# Refining a Minibinder Against a Bacillales Transposase-Family Protein

An arginine on a helix is the most distinctive feature of this site: a strong positive charge with a glutamate close by and greasy side chains further along. The target is the Transposase IS116/IS110/IS902 family protein from Bacillales, possibly one domain of it. Transposases move segments of DNA from place to place. Every structure and outcome described here is a model's prediction, and none has been measured at the bench.

Target sequence: MLDQEIAQRINSYEEDIERLDSIPGIARRMAEQILAEIGTDVKNQFPTAAHLCLWAALVPGHNESAGKRISTRSKKGNKYLRSALTEAAQSVRGSKNYLGALYRRTAGRKGNKRAAIVVAHAILRIAYYLLTRKEMYVDLGEDYFDKQRQVSIVSH

Starting minibinder, 94 residues: NRRFSRLVRRMRRRLVRAAKRIAKSKKMSPKQLKRIRRAVRRIIRKLKRALKKRAGKKLSPSDRADYALAKFLLQLAKLLLKYVKKKEKKAKKQ

Backbone model:
């Protein structure tokens, strides 16, 4: 019973790594770094994706001079997590998928620095949902923004 | 850094193997259980030493990840040790 539970807990850790690795721009070593910073008990520590994003200080449109502090305890995890996610965001800049499209759209409107933050934020939200729902990444498509106005709300 | 990663992954493999051996067999002799107990204690010692060596130090992002995994494995190894010791005592009462 306990011995089977131990093997299952180790397997669950590996599955979480695989879930994160499935996100474009995130390879296995980066997935391990991300999981180490946010922890394996994500839902308990961060009730919502927004909590995690605010804790990491990875919110688009965030004004550094007027920033709201969500946690006084986010001392070491914030900068390491932001660095990993920013690297992942930059790596998808040319990708022919949802995240690449998001990057290029944002970069054209607000510049590359803002685009990296927007995409890093999206990646962290995706990571939250994959870990809490125990799912693998499914790409929304390169043409997501072209179709968003036409289909998604009415489709039944 | 590669040495730490290799150590942690080796300890993971050995811990999984030990847990599976106990789960697979419903009847194990005290001698078999003693062998597993010693293997699990060795895993605990190596993980504790590696963690202590790096405690409080500035670690690369990769080493921070391996440190977190090592702490996770150490917790599980300690639980397995308690279980094996309990099972070993029961086997000796036959």
């Amino acid at each position: 019973m306990l011995d089977q539970e131990i093997a299952q807990r180790i397997n669950s850790y590996e599955e979480d790594i695989e879930r994160l690795d499935s996100i474009p721009g995130i390879a296995r070593r980066m997935a391990e770094q991300i999981l180490a910073e946010i922890g394996t008990d994500v839902k308990n520590q961060f009730p919502t994706a927004a909590h995690l994003c605010l804790w990491a200080a990875l919110v688009p449109g965030h004004n550094e001079s007027a920033g709201k502090r969500i946690s006084t305890r986010s001392k070491k995890g914030n900068k390491y997590l932001r660095s990993a996610l920013t690297e992942a965001a930059q790596s998808v800049r040319g990708s022919k998928n949802y995240l690449g499209a998001l990057y290029r759209r944002t970069a054209g409107r607000k510049g590359n620095k803002r685009a990296a933050i927007v995409v890093a934020h999206a990646i962290l939200r995706i990571a939250y949902y994959l870990l809490t729902r125990k799912e693998m990444y499914v790409d929304l498509g390169e043409d997501y923004f072209d179709k968003q106005r036409q289909v998604s709300i009415v489709s039944h | 850094n590669r040495r730490f990663s290799r150590l942690v992954r080796r300890m993971r493999r050995r811990l999984v193997r030990a847990a599976k051996r106990i789960a697979k067999s419903k009847k194990m002799s005290p001698k078999q259980l003693k062998r597993i107990r010693r293997a699990v204690r060795r895993i605990i010692r190596k993980l504790k030493r590696a963690l202590k060596k790096r405690a409080g130090k500035k670690l690369s992002p990769s080493d921070r990840a391996d440190y977190a995994l090592a702490k996770f494995l150490l917790q599980l190894a300690k639980l397995l040790l308690k279980y094996v010791k309990k099972k070993e005592k029961k086997a000796k009462k036959q």

The arginine is the target's Arg29. In the starting model, binder helix 3 meets it with Ser62, by a hydrogen bond, and Asp66, by a salt bridge. Further along that helix, Phe72, Leu76 and Leu80 cover a nonpolar patch around the target's Ile6, Ile10 and Tyr13. Binder helix 1 adds Arg9 and Arg12, which pair with the target's Glu32 and Glu14, and Leu15 and Val16, which rest on Ile10. Each round below is judged against the reference, the best design so far.

Round 1. The substitution is Pro61Asn, near the start of binder helix 3, where the proline rests on the target's Gln33. Predicted binding with Pro61Asn holds at about the same level, and the reference stays. Asn61 still rests on Gln33. Probably a small polar side chain is at ease beside a polar glutamine.

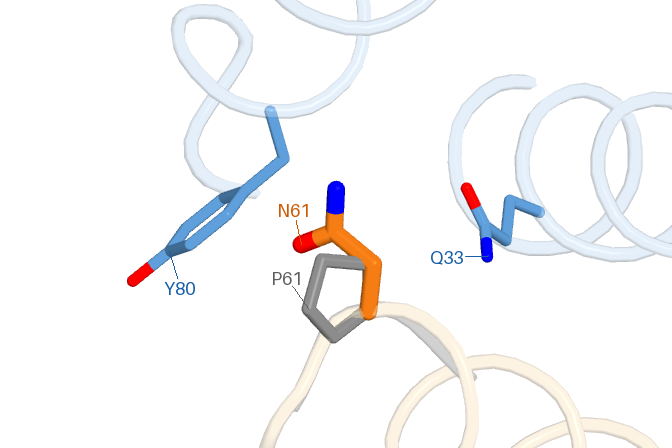
Pro61Asn beside the target's Gln33 and Tyr80, with the old side chain in gray, the new one in orange and the target's residues in blue. Each close-up shows one of several predicted models, with close polar atoms joined by dashes; some don't hold up in repeat predictions, and the text doesn't count them.

Round 2. Tyr83Trp changes the far end of helix 3, where the tyrosine lies against the target's Leu2 and Asp3. Following Tyr83Trp, the complex with the target is predicted to be less stable, so the reference stays. Trp83 keeps both neighbors, adds Ile6 and hydrogen-bonds to Asp3. Elsewhere, binder Arg9 loses its salt bridge with Glu32 while binder Arg12 gains one. The contacts don't explain the decline; more local contact is evidently not enough.

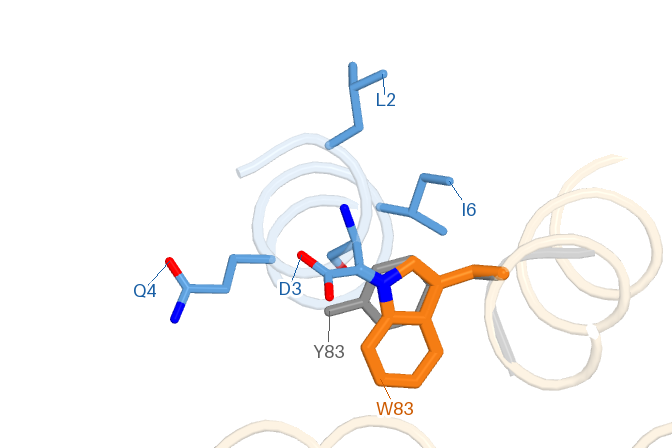
Tyr83Trp near the target's Leu2, Asp3, Gln4 and Ile6, with the old binder laid onto the new pose.

Round 3. Phe72Asp falls in the middle of the helix 3 contact surface, where the phenylalanine covers the target's Arg9, Ile10 and Tyr13. The model says Phe72Asp severely weakens the interface with the target, and the reference stays. The new complex has no reliably placed pose, so no new contacts can be read. A likely reason is that a charged side chain is a poor substitute for a greasy ring beside Ile10 and Tyr13.

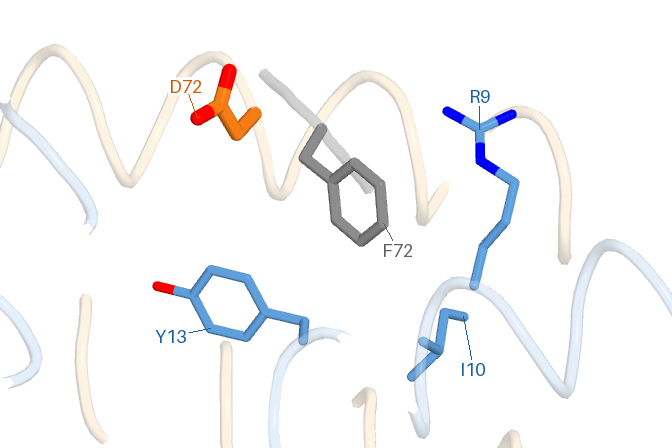
Phe72Asp at the target's Arg9, Ile10 and Tyr13.

Round 4. Three substitutions arrive together on helix 3: Ser62Asp, Ala65Val and Leu79Glu. Ser62 hydrogen-bonds to the target's Arg29, Ala65 rests on Glu32 and Gln33, and Leu79 only grazes Leu2, Ile6 and Arg9. Predicted binding with the trio improves, and this design becomes the reference. Asp62 now forms a salt bridge with Arg29, Glu79 forms one with the target's Arg9, and Val65 keeps its neighbors. Added negative charge facing two arginines plausibly helps, but the round cannot divide the credit.

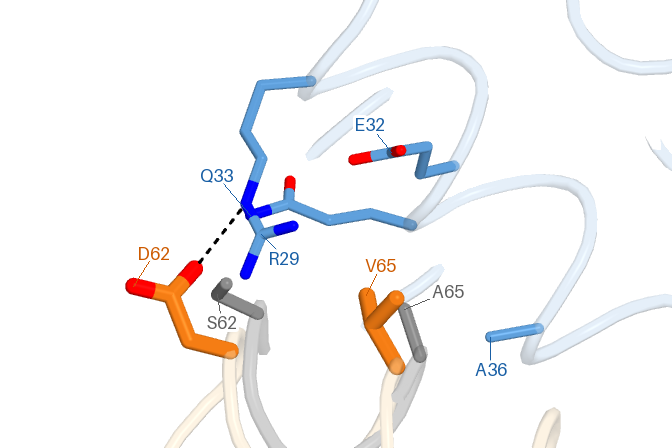
Ser62Asp and Ala65Val near the target's Arg29, Glu32, Gln33 and Ala36.

Round 5. Leu15Ala on helix 1 joins Asp62Gly and Arg64Glu on helix 3. Leu15 lightly touches the target's Ile10, Asp62 holds Arg29 by a salt bridge, and Arg64 pairs with Glu37 while lying against Tyr80. Following these changes, the complex with the target is predicted to be far less stable, and the reference stays. No dependable pose remains. Placing Glu64 near Glu37 would set like charges together, a possible cause, though the three effects cannot be separated.

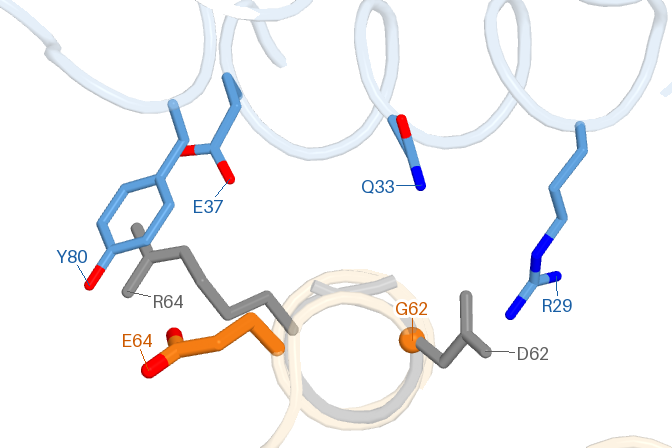
Arg64Glu and Asp62Gly near the target's Arg29, Gln33, Glu37 and Tyr80, with the variant laid onto the earlier design's pose.

Round 6. Arg12Asn on helix 1 is combined with Leu69Ile and Gln75Arg on helix 3. Arg12 lies on the target's Ile10 and pairs with Glu14, Leu69 covers Tyr13, and Gln75 just reaches Arg9. The model says this set leaves the interface with the target intact, at about the same strength, and the reference stays. The pose shifts. Asn12 hydrogen-bonds to Tyr13, while Ile69 and Arg75 make only light contacts. Binder Arg9 regains its salt bridge with Glu32, but Phe72 leaves the target's Arg9. Gains and losses may simply offset.

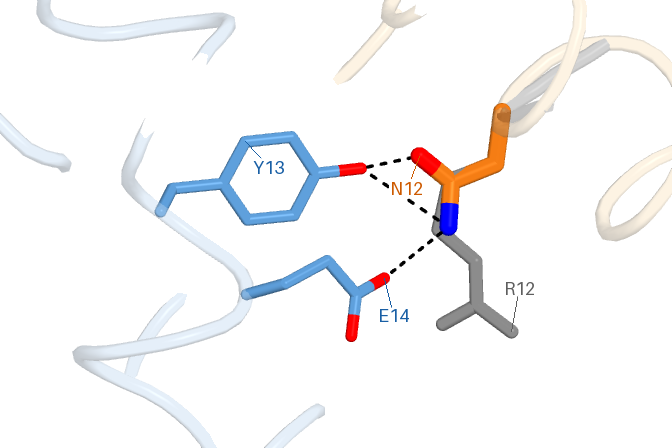
Arg12Asn near the target's Tyr13 and Glu14, with the old binder laid onto the new pose.

Round 7. Val65Ala, Leu69Ser and Phe72His all fall on helix 3. Val65 rests on the target's Glu32 and Gln33, Leu69 on Tyr13, and Phe72 on Arg9, Ile10, Tyr13 and Thr40. Predicted binding with the three together worsens greatly, and the reference stays. Ala65 keeps only Gln33 and Ser69 merely brushes Tyr13. His72 gains a hydrogen bond to Thr40 but loses Arg9 and Ile10. Histidine's polarity may suit this greasy patch poorly, although the other two changes could share the blame.

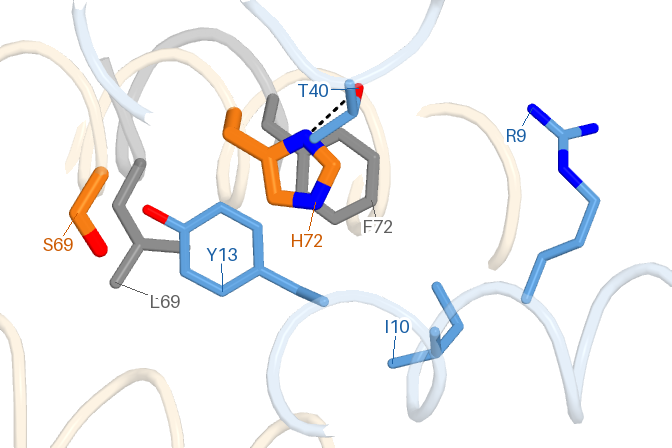
Phe72His and Leu69Ser near the target's Arg9, Ile10, Tyr13 and Thr40.

Round 8. Ala68Lys is a single change on helix 3, where the small alanine sits against the target's Ala36. Following Ala68Lys, the complex with the target is predicted to be less stable, and the reference stays. Lys68 still touches Ala36, but the pose shifts and Phe72 loses the target's Arg9 and Ile10. The likely reason is size: a long side chain takes up room where two alanines had met closely.

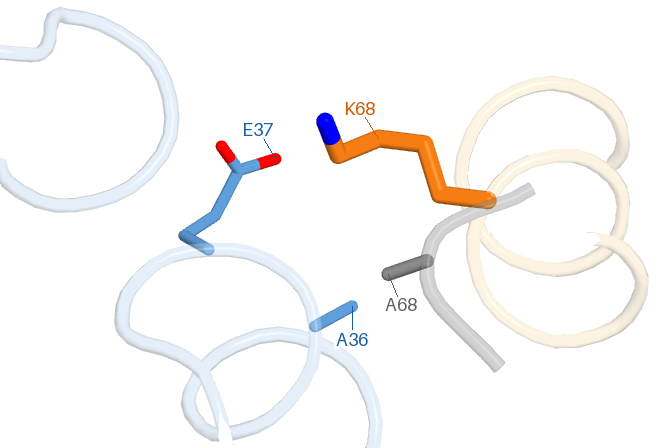
Ala68Lys beside the target's Ala36 and Glu37.

Round 9. Phe72Ala trims the ring that covers the target's Arg9, Ile10, Tyr13 and Thr40. The model says Phe72Ala weakens the interface with the target, and the reference stays. Ala72 grazes only Ala36. As the pose shifts, Arg64 loses its salt bridge with Glu37, and Val65 and Ala68 lose contacts too. Alanine is nonpolar but probably too small to cover the patch.

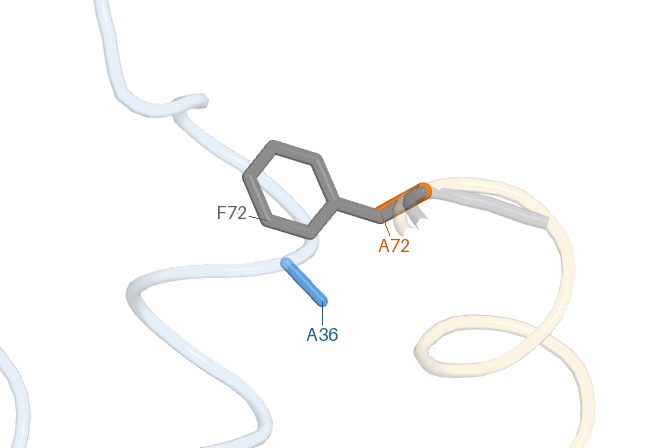
Phe72Ala near the target's Ala36, with the old binder laid onto the new pose.

Round 10. Arg64Trp replaces the helix 3 arginine that pairs with the target's Glu37 and lies along Tyr80. Predicted binding with Arg64Trp worsens greatly, and the reference stays. The model gives no trustworthy pose, so the new contacts are unknown. Tryptophan could in principle stack on a tyrosine, but it has no positive charge to offer Glu37, which may be the cost.

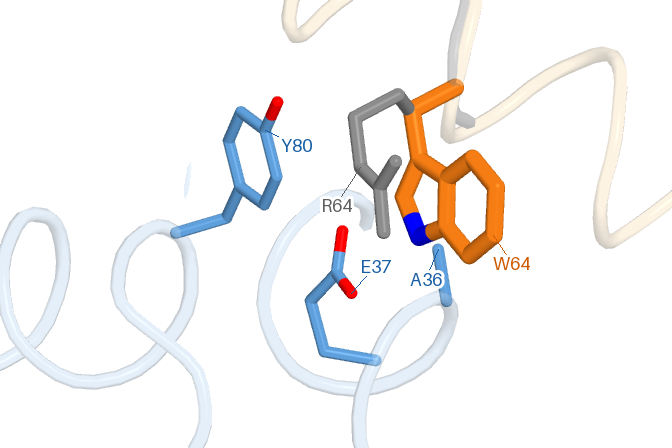
Arg64Trp near the target's Ala36, Glu37 and Tyr80, with the variant laid onto the earlier design's pose.

Round 11. Glu79Lys reverses the charge on the helix 3 residue that forms a salt bridge with the target's Arg9. Following Glu79Lys, the complex with the target is predicted to be about equally stable, and the reference stays. Lys79 now sits near Arg9 with the same charge. That ought to cost something, and the contacts don't show what makes up for it.

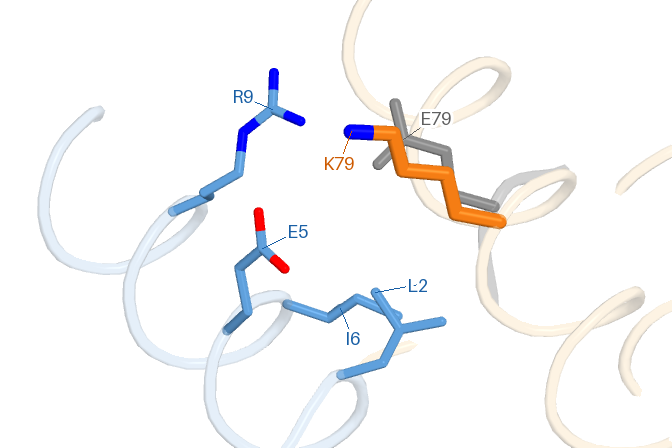
Glu79Lys near the target's Leu2, Glu5, Ile6 and Arg9.

Round 12. Pro61Tyr returns to the start of helix 3, where the proline now only skims the target's Gln33. The model says Pro61Tyr severely weakens the interface with the target, and the reference stays. Tyr61 both packs against Gln33 and hydrogen-bonds to it, yet the pose shifts: Val65 leaves Glu32, and Phe72 leaves the target's Arg9 and Ile10. The ring's bulk probably forces the helix to resettle, costing more than the new contacts return.

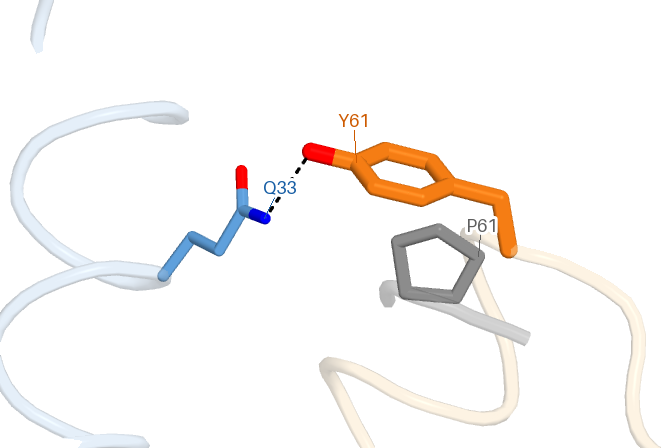
Pro61Tyr beside the target's Gln33.

Round 13. Leu69Thr changes a helix 3 residue that lies on the target's Tyr13. Predicted binding with Leu69Thr improves, and this design becomes the reference. Thr69 makes only light contact with Tyr13, Glu32 and Ala36. The pose shifts, bringing binder Arg12 onto Tyr13 and Ala19 onto Ala7, while Val65, Ala68 and Phe72 each give up a contact. A smaller, partly polar side chain may sit more easily between a glutamate and an alanine.

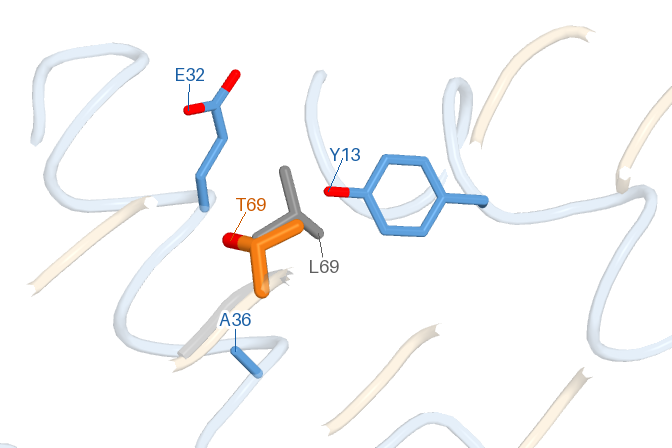
Leu69Thr near the target's Tyr13, Glu32 and Ala36, with the old binder laid onto the new pose.

Round 14. Arg12Trp and Leu15Phe on helix 1 come with Phe72Met on helix 3. Arg12 lies on the target's Tyr13 and pairs with Glu14, though close to Arg28; Leu15 rests on Ile10; Phe72 now covers Tyr13, Leu35, Ala36, Gly39 and Thr40. Following the three changes, the complex with the target is predicted to be far less stable, and the reference stays. No pose can be relied on. Two bulky rings on helix 1 may crowd the interface, but the round cannot isolate a culprit.

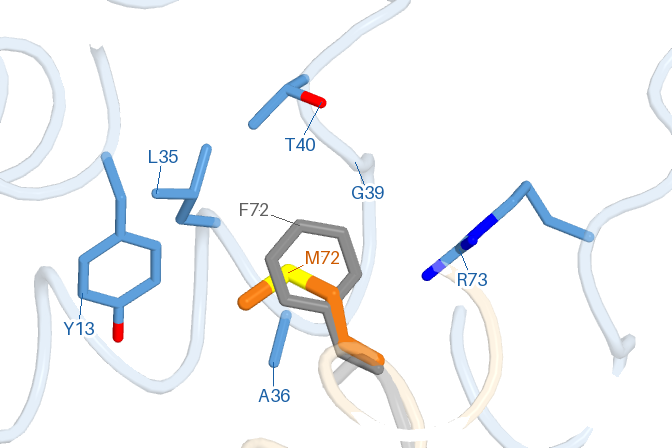
Phe72Met near the target's Tyr13, Leu35, Ala36, Gly39, Thr40 and Arg73, with the variant laid onto the earlier design's pose.

Round 15. Glu79Ile removes the charge from the residue that pairs with the target's Arg9 and also rests on Ile6. The model says Glu79Ile severely weakens the interface with the target, and the reference stays. Ile79 keeps Ile6, but the pose shifts, and on helix 1 Arg12 loses Tyr13 and Leu15 loses Ile10. The missing salt bridge is not a full explanation, since Glu79Lys lost it too at little cost. Perhaps this position favors a charged side chain of either sign.

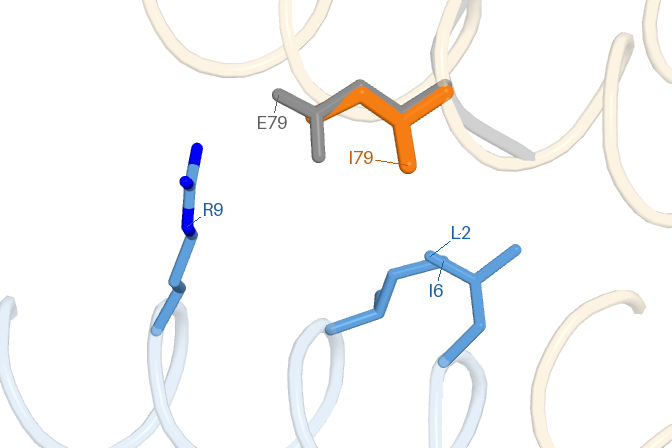
Glu79Ile near the target's Leu2, Ile6 and Arg9, with the old binder laid onto the new pose.

Round 16. Asp66Arg reverses the charge on the helix 3 aspartate that forms a salt bridge with the target's Arg29, with Glu32 close by. Predicted binding with Asp66Arg worsens greatly, and the reference stays. Arg66 finds no lasting contact, and the backbone of Asp62 loses its hydrogen bond to Arg29. Positive charge facing positive charge is the likely reason.

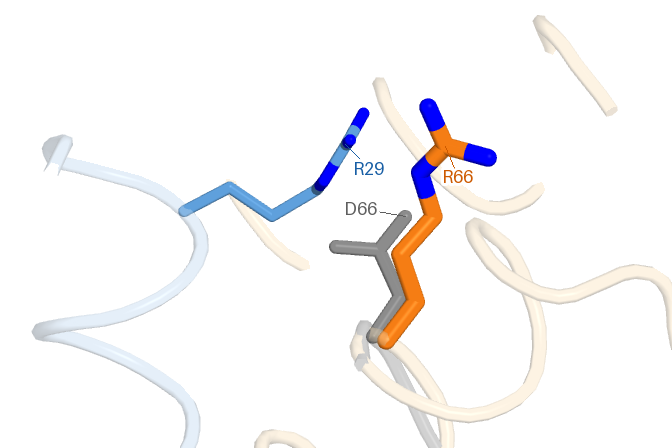
Asp66Arg at the target's Arg29.

Round 17. Ala68Lys is tried again, now with Thr69 next to it; here Ala68 lightly touches the target's Ala36 and Glu37. Following Ala68Lys, the complex with the target is again predicted to be less stable, and the reference stays. Lys68 rests more fully on both residues, but Ala19 loses Ala7, the backbone of Lys20 loses its hydrogen bond to Asn11, and Phe72 loses Ala36. Once more, the longer side chain probably disturbs a close fit.

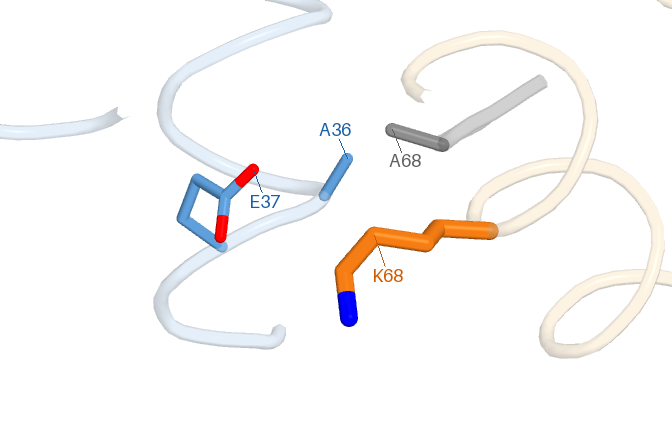
Ala68Lys beside the target's Ala36 and Glu37, in the design that carries Thr69.

Round 18. Phe72Leu alters the residue covering the target's Tyr13, Leu35, Ala36, Gly39 and Thr40. The model says Phe72Leu strengthens the interface with the target, and this design becomes the reference. Leu72 keeps Leu35, Ala36 and Thr40 but gives up Tyr13 and Gly39. Leucine remains greasy while being smaller than phenylalanine, and may simply fit better.

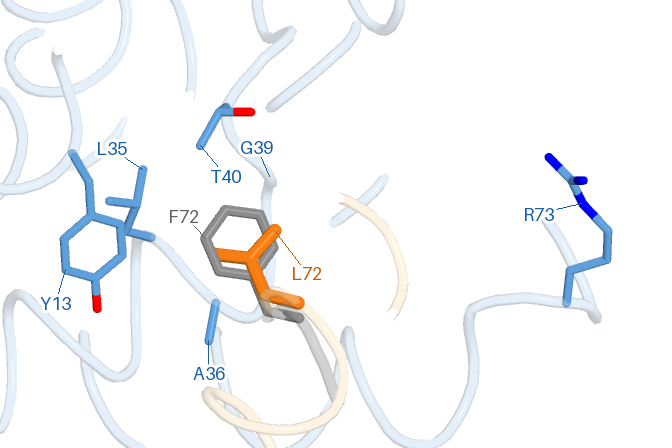
Phe72Leu near the target's Tyr13, Leu35, Ala36, Gly39, Thr40 and Arg73.

The last reference is the best design overall. It carries Ser62Asp, Ala65Val, Leu69Thr, Phe72Leu and Leu79Glu, and is predicted to bind far better than the starting design.

Final design: NRRFSRLVRRMRRRLVRAAKRIAKSKKMSPKQLKRIRRAVRRIIRKLKRALKKRAGKKLSPDDRVDYATAKLLLQLAKELLKYVKKKEKKAKKQ

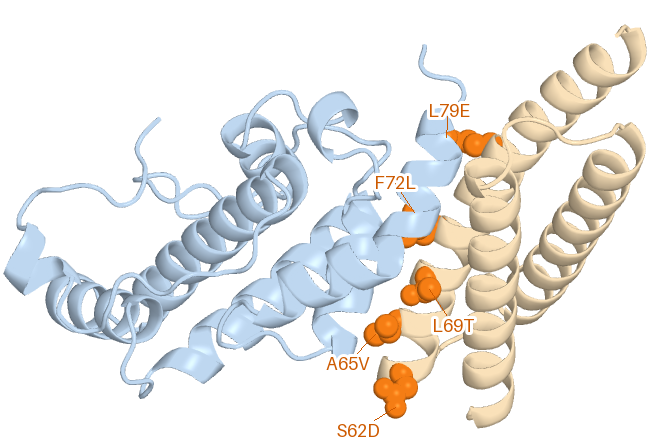
The whole final complex, with the target in pale blue, the binder in pale orange and the side chains that differ from the start as orange spheres.

What does this target want from a binder? The predictions favor negative charge facing the target's Arg29. Asp66 is the clearest case, since reversing its charge alone is very costly; Asp62 also pairs with Arg29, but its own share was never isolated. Arg64, lying against Tyr80 and near Glu37, should stay: tryptophan alone fares far worse there, as does glutamate in company.

Position 72 needs a nonpolar side chain of middling size. Leucine is favored over phenylalanine, alanine is too small, and aspartate fails badly. Histidine and methionine appeared only in losing combinations, so their own effects remain open. Leu76 and Leu80 continue the greasy contact with Ile6 and Ile10, though neither was varied.

Small side chains are favored where the helices run close. Position 68 prefers alanine to lysine in both settings, position 69 takes threonine over leucine, and position 61 accepts proline or asparagine but not tyrosine. At position 79, glutamate and lysine rank about alike while isoleucine does much worse, so charge seems to matter more than the particular salt bridge. At position 83, tyrosine is preferred to tryptophan. On helix 1, Arg12 and Leu15 contact Tyr13, Glu14 and Ile10, but they changed only in combinations, so advice there stays tentative.

The things to avoid are positive charge facing Arg29, charge in the greasy patch, and bulk added merely to gain contacts. Several substitutions gained a local contact and still lost ground, so the whole predicted interface deserves more weight than any one new bond.